Substitution analysis of a nanobody designed against a DUF3303 domain-containing protein

A loop valine, met by side chains from every complementarity-determining region (CDR) of the starting nanobody, was the most distinctive residue of the site. The target was a DUF3303 domain-containing protein from Cyanobacteriota. All structures and binding effects were calculated rather than observed experimentally.

Target sequence: MERVAVALWSFYREDPEQARRLDPLLAARLSRGWGSLRIECRDLAHRAMVCGVIDLLRPPLEALQLAREIRLVVAGEEPMVFPVSVPLSSSLLTYDESIGE

Starting nanobody: QVQLVESGGGLVQPGGSLRLSCVASGFTFSSEPMAFMGWFRQAPGKEREGLSRITLNLDGYTSYSDSVKGRFTISRDNAKNTVYLQMNSLKPEDTAVYYCARLDYLGGDGWGYEYWGQGTQVTVSS

Residues were numbered sequentially along each chain, not by an antibody scheme. Every substitution was made in the binder and judged against the template, the best design at that point.

(1) The substitution p.Arg53Asn shortened a CDR2 residue that had touched target Ser85, Val86 and Leu88 and hydrogen-bonded to Ser85 and the Val86 backbone. With this change, the binder was predicted to bind far better, and it became the template. Asn53 kept only the Val86 packing, while binder Asp59 came against target Asp55 despite their like charges. The contacts did not explain the gain, although arginine may have been too bulky beside this loop.

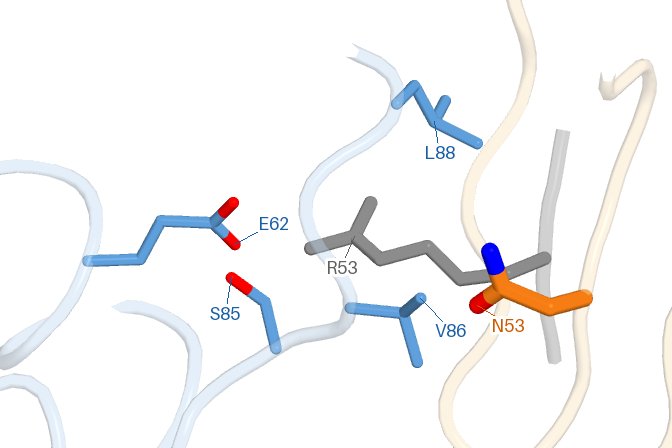
Binder p.Arg53Asn, with the old side chain in gray, the new one in orange and target Glu62, Ser85, Val86 and Leu88 in blue. In every panel, a dashed line is a polar contact in that particular model; the discussion ignores those that don't recur across predictions.

(2) In p.Gly60Asn, a side chain was added to a CDR2 glycine whose backbone had hydrogen-bonded to target Asp55. The model indicated greatly impaired binding. No reliable complex emerged, possibly because the loop needed a backbone shape most accessible to glycine.

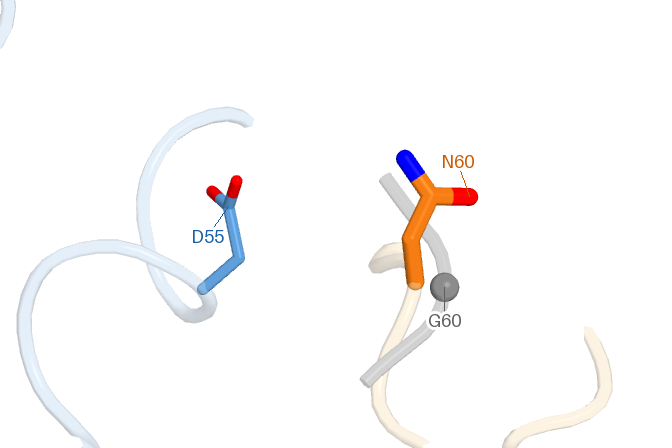
Binder p.Gly60Asn beside target Asp55.

(3) Round 3 tested p.Tyr61His. This CDR2 tyrosine had rested on target Asp55, Arg58 and Pro59 and hydrogen-bonded to Glu62. Applied to the template, the substitution was predicted to disfavor binding. His61 kept the packing and a backbone hydrogen bond with target Asp55 but lost the other partners. The shorter ring probably could not span the helix, and small gains elsewhere did not appear to compensate.

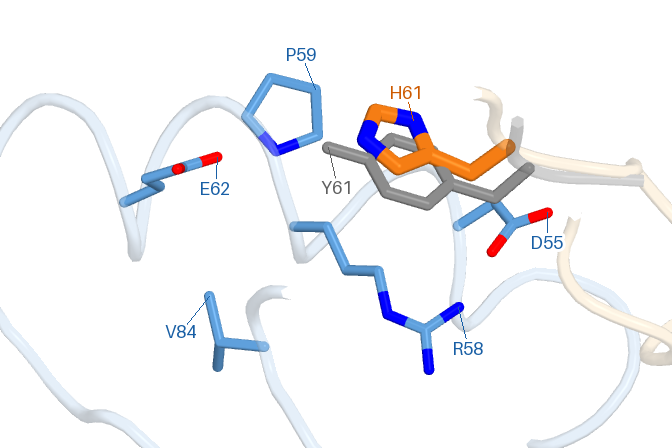
Binder p.Tyr61His with target Asp55, Arg58, Pro59 and Glu62.

(4) The substitution p.Gly107Lys replaced a CDR3 glycine that had only grazed target Glu69. Computationally, the variant bound very unfavorably compared with the template. Its placement was uncertain. Although lysine could in principle pair with the glutamate, the loop may have lacked room for it.

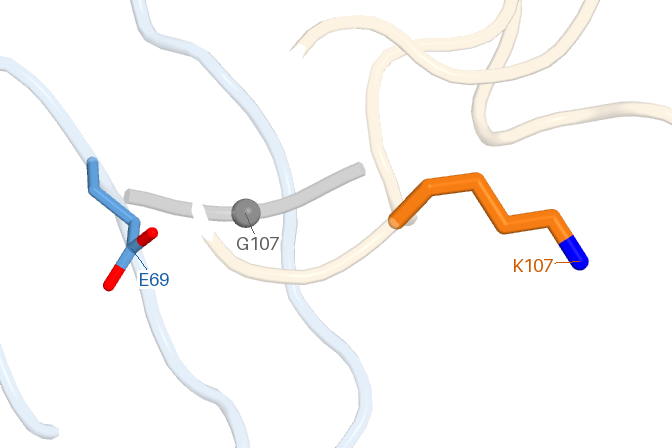
Binder p.Gly107Lys, superposed on the template pose, near target Glu69.

(5) In p.Tyr105His, the original CDR3 ring had lain against target Glu69, Val81, Phe82 and Pro83 and hydrogen-bonded to Glu69. The prediction, in short, was much worse binding. No dependable pose was found, suggesting that the smaller, more polar histidine could not both cover the hydrophobic strand and reach the glutamate.

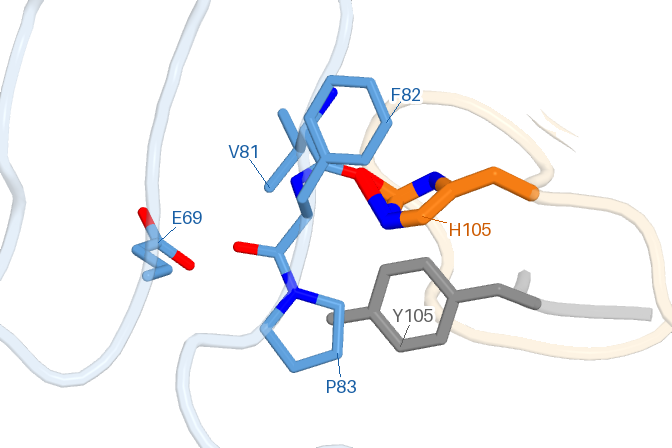
Binder p.Tyr105His with target Glu69, Val81, Phe82 and Pro83.

(6) Round 6 combined p.Thr55Asn/p.Asn57Glu in CDR2, where the threonine had hydrogen-bonded to target Asp55 and the asparagine had touched target Ile54. With both changes, the binder was expected to bind far worse. Neither new residue held a stable contact, and the pose shifted, breaking the hydrogen bonds from binder Tyr61 and Tyr105 to target Glu62 and Glu69. Repulsion between the new glutamate and target Asp55 was plausible, but neither substitution was tested alone.

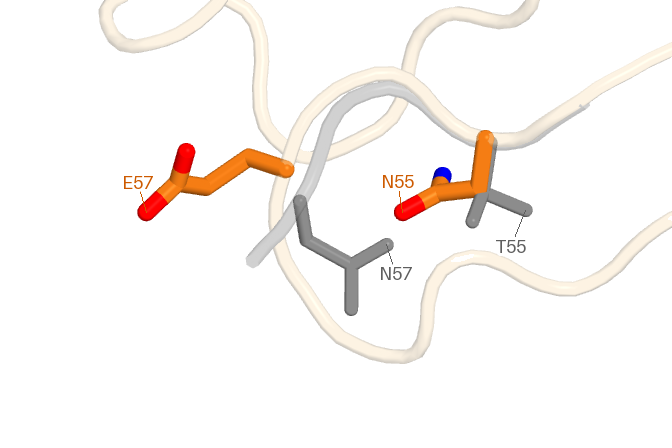
Binder p.Thr55Asn/p.Asn57Glu, with the earlier binder superposed on the new pose.

(7) The substitution p.Tyr113Asn replaced a CDR3 ring that had leaned on target Leu92. Modelling returned severely impaired binding. The binder had no well-defined position, perhaps because a small amide could not supply the ring's hydrophobic packing.

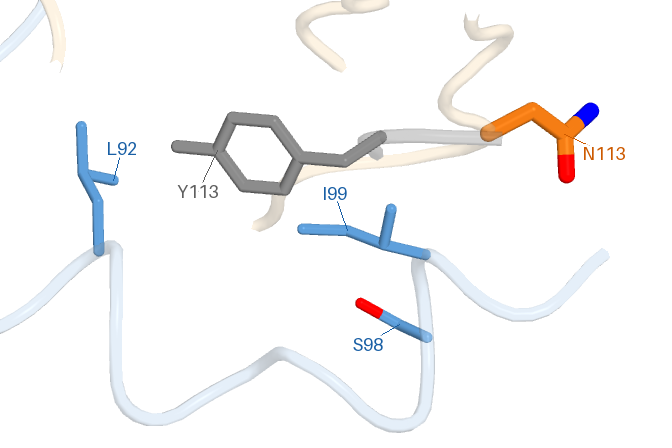
Binder p.Tyr113Asn, superposed on the template pose, with target Leu92, Ser98 and Ile99.

(8) Round 8 paired p.Tyr61Lys/p.Gly107Lys, replacing the tyrosine on the target's Asp55–Glu62 stretch and the glycine near target Glu69. On the template, the pair was calculated to disfavor binding strongly. No trustworthy complex resulted. Because p.Gly107Lys alone had behaved similarly, the effect of binder Lys61 remained unresolved.

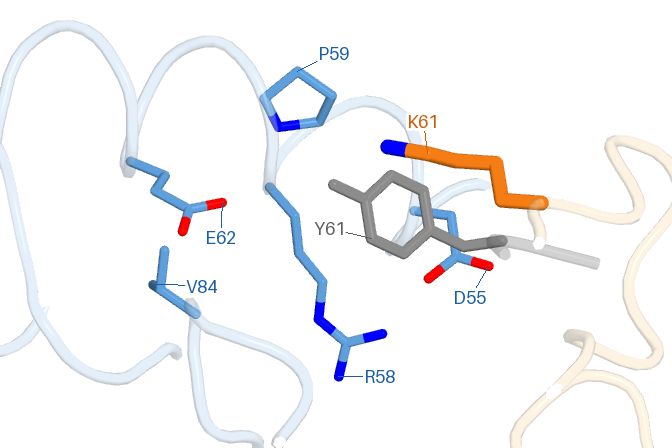
Binder p.Tyr61Lys with target Asp55, Arg58, Pro59 and Glu62.

(9) In p.Met34Phe/p.Asn53Arg, the CDR1 methionine had covered target Met80, Val81 and Phe82, and the asparagine had touched target Val86. In the calculations, this variant bound far less favorably than the template. It could not be placed reliably. The returning arginine may have sufficed for the loss, so the phenylalanine could not be judged separately.

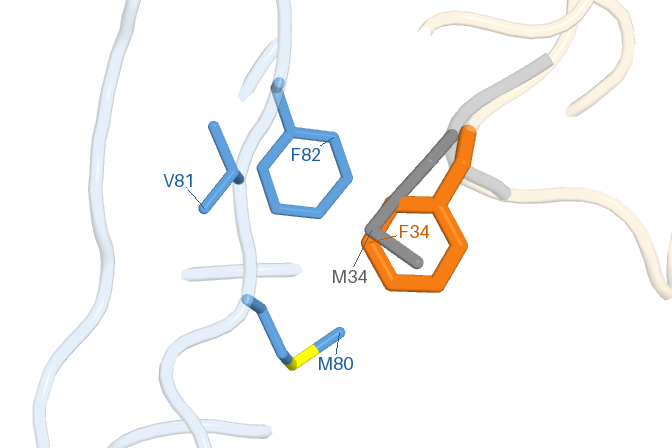
Binder p.Met34Phe with target Met80, Val81 and Phe82.

(10) The substitution p.Tyr105Leu revisited the tyrosine that bridged target Glu69 and the Val81–Pro83 strand. In brief, much weaker binding was predicted. No convincing pose formed. Leucine lacks both the ring and the hydroxyl, so hydrophobicity alone seemed insufficient here.

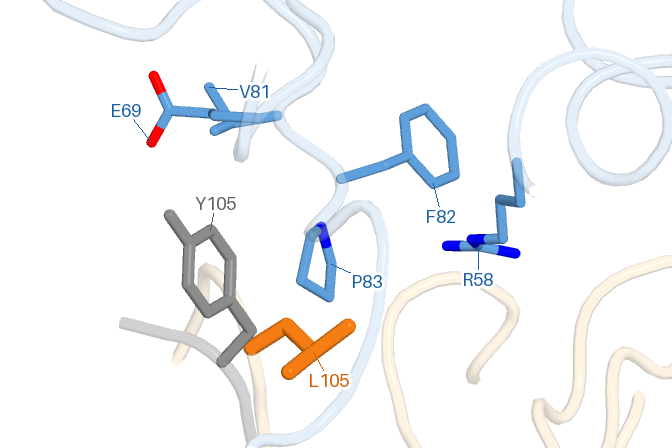
Binder p.Tyr105Leu, superposed on the template pose, with target Glu69, Val81, Phe82 and Pro83.

(11) Round 11 tested p.Trp111Ile, at a CDR3 tryptophan that had contacted target Pro83, Val86 and Pro87. Once the change was made, the binder was predicted to bind far worse. Its orientation was unresolved. A compact, branched side chain probably could not replace the broad indole, either against the target or in supporting CDR3.

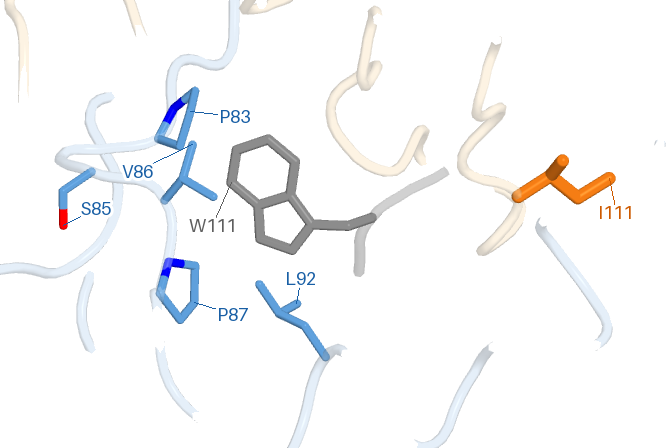
Binder p.Trp111Ile, superposed on the template pose, with target Pro83, Val86 and Pro87.

(12) In p.Gly108Ile, the original CDR3 glycine had made a backbone hydrogen bond to target Glu69. The model reported sharply impaired binding. It offered no reliable arrangement, and the branched side chain may have prevented the backbone from approaching the glutamate.

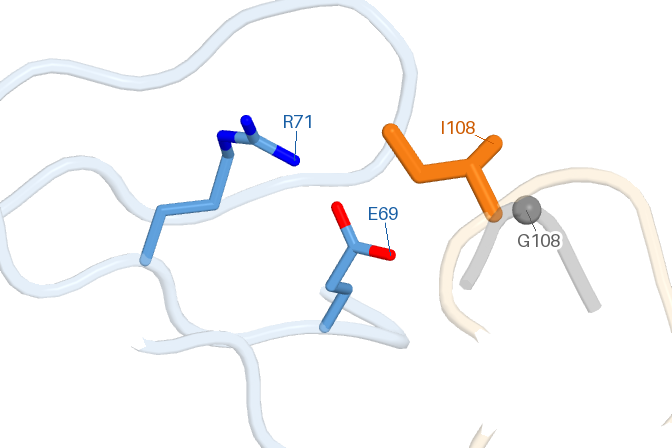
Binder p.Gly108Ile, superposed on the template pose, with target Glu69 and Arg71.

(13) The substitution p.Leu103Ile altered a CDR3 leucine that had only brushed target Val86. Applied to the template, it was predicted to favor binding and was carried forward. Ile103 packed against the valine, presumably because branching nearer the backbone gave a closer fit at the same volume.

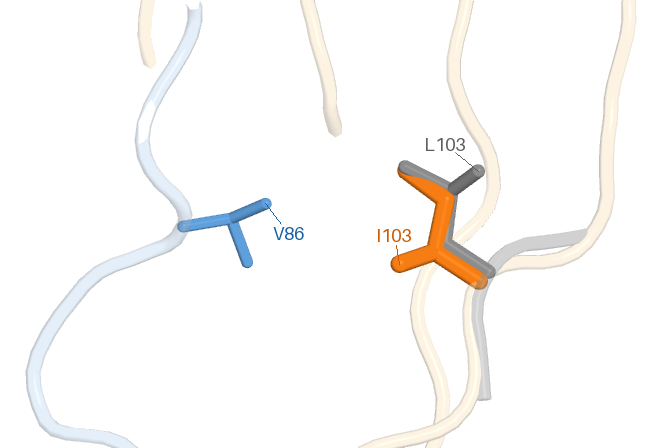
Binder p.Leu103Ile beside target Val86.

(14) Round 14 applied p.Asn53Arg alone, replacing the asparagine that lay against target Val86. Computationally, the variant compared very unfavorably with the template. Arg53 still touched the valine but lacked its original hydrogen bonds, and binder Asn57 exchanged packing for a hydrogen bond with target Asp55. These modest changes did not account for the loss, which nevertheless agreed with round 1.

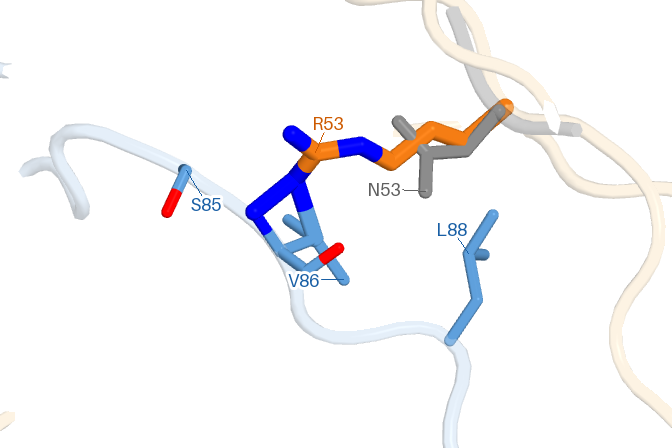
Binder p.Asn53Arg with target Ser85, Val86 and Leu88.

(15) In p.Pro33Thr/p.Tyr105Glu, the CDR1 proline had touched target Cys51, and the tyrosine had engaged target Glu69 and Val81–Pro83. The short verdict was a large predicted loss of binding. No credible complex was obtained. A carboxylate facing target Glu69 and a hydrophobic strand was probably unsuitable, although the proline's replacement may also have contributed.

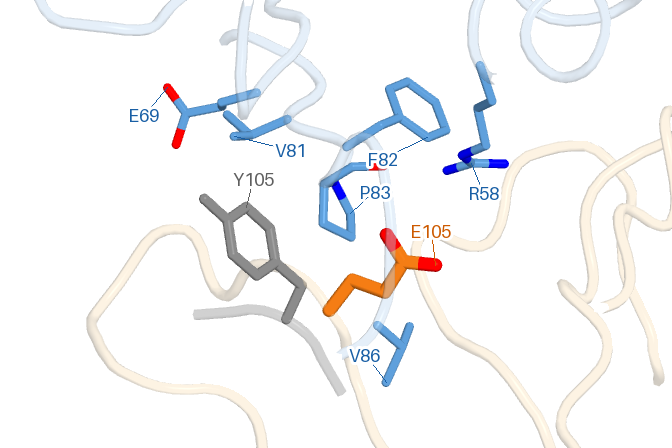
Binder p.Tyr105Glu, superposed on the template pose, with target Glu69, Val81, Phe82 and Pro83.

(16) The substitution p.Asp59Asn neutralized a CDR2 aspartate that had formed a salt bridge with target Arg21 while lying against the like-charged target Asp55. With this change, the binder was expected to bind far worse. Asn59 only skimmed target Arg21, Gly52 and Asp55, and binder Asn57 lost its packing on Asp55. The salt bridge had apparently outweighed the neighboring repulsion.

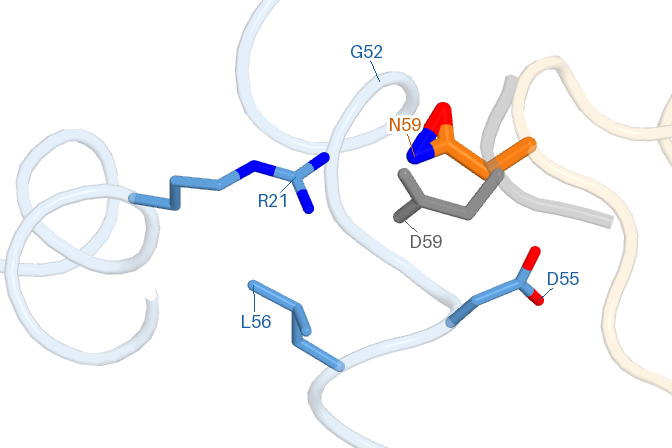
Binder p.Asp59Asn with target Arg21, Gly52 and Asp55.

(17) Round 17 combined p.Phe36Trp/p.Asn57Thr. The CDR1 phenylalanine had contacted target Pro83 and Val86, while the asparagine had touched target Ile54 and Asp55 and hydrogen-bonded to Arg58. The model indicated improved binding, and both substitutions were retained. Trp36 additionally reached target Pro87, and Thr57 kept the earlier packing but hydrogen-bonded to target Asp55 instead. As the pose shifted, binder Asn53 gained a hydrogen bond to the target Pro87 backbone and binder Leu58 met target Gly52. Binder Thr55 lost its bond to target Asp55, and binder Trp111 left target Pro83 and Val86. The larger ring, the relocated hydrogen bond or both may have helped.

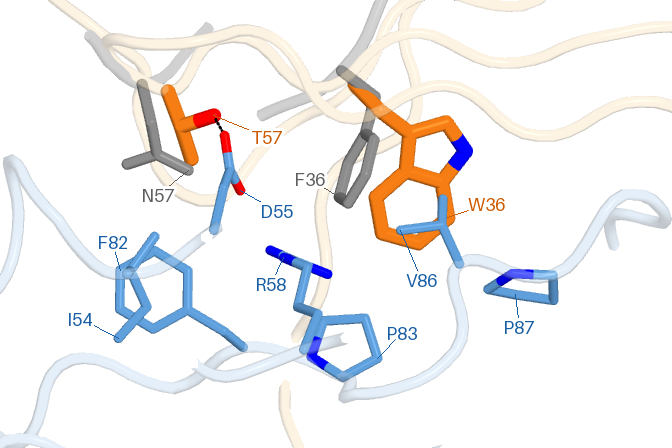
Binder p.Phe36Trp/p.Asn57Thr with target Ile54, Asp55, Arg58, Pro83, Val86 and Pro87.

The best design carried p.Phe36Trp/p.Arg53Asn/p.Asn57Thr/p.Leu103Ile. It was predicted to bind far better than the starting nanobody, with a confidently modelled interface.

Final sequence: QVQLVESGGGLVQPGGSLRLSCVASGFTFSSEPMAWMGWFRQAPGKEREGLSNITLTLDGYTSYSDSVKGRFTISRDNAKNTVYLQMNSLKPEDTAVYYCARIDYLGGDGWGYEYWGQGTQVTVSS

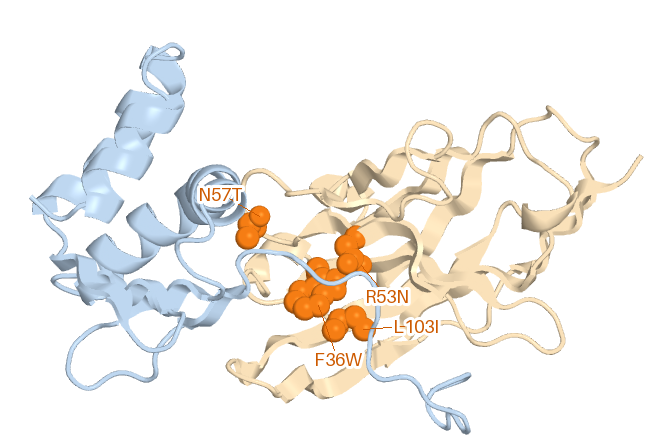
The final complex, with the target in pale blue, the binder in pale orange and the side chains that differ from the start as orange spheres.

On the target's strands and adjoining loop, the predictions favored hydrophobic and aromatic binder residues. Met34 and Tyr105 covered target Met80–Pro83, with the tyrosine also bonding to target Glu69, while Trp36 and Trp111 met target Pro87. Near target Val86, asparagine was preferred to arginine at binder position 53, and isoleucine to leucine at 103.

On the helices, the predictions favored specific polar partners: binder Asp59 for target Arg21, binder Tyr61 for target Glu62, and binder Thr57 (tested only with Trp36) and the Gly60–Tyr61 backbone for target Asp55. They argued against neutralizing binder Asp59, against smaller replacements for the aromatics at binder positions 61, 105, 111 and 113, and against adding side chains to binder glycines 60, 107 and 108.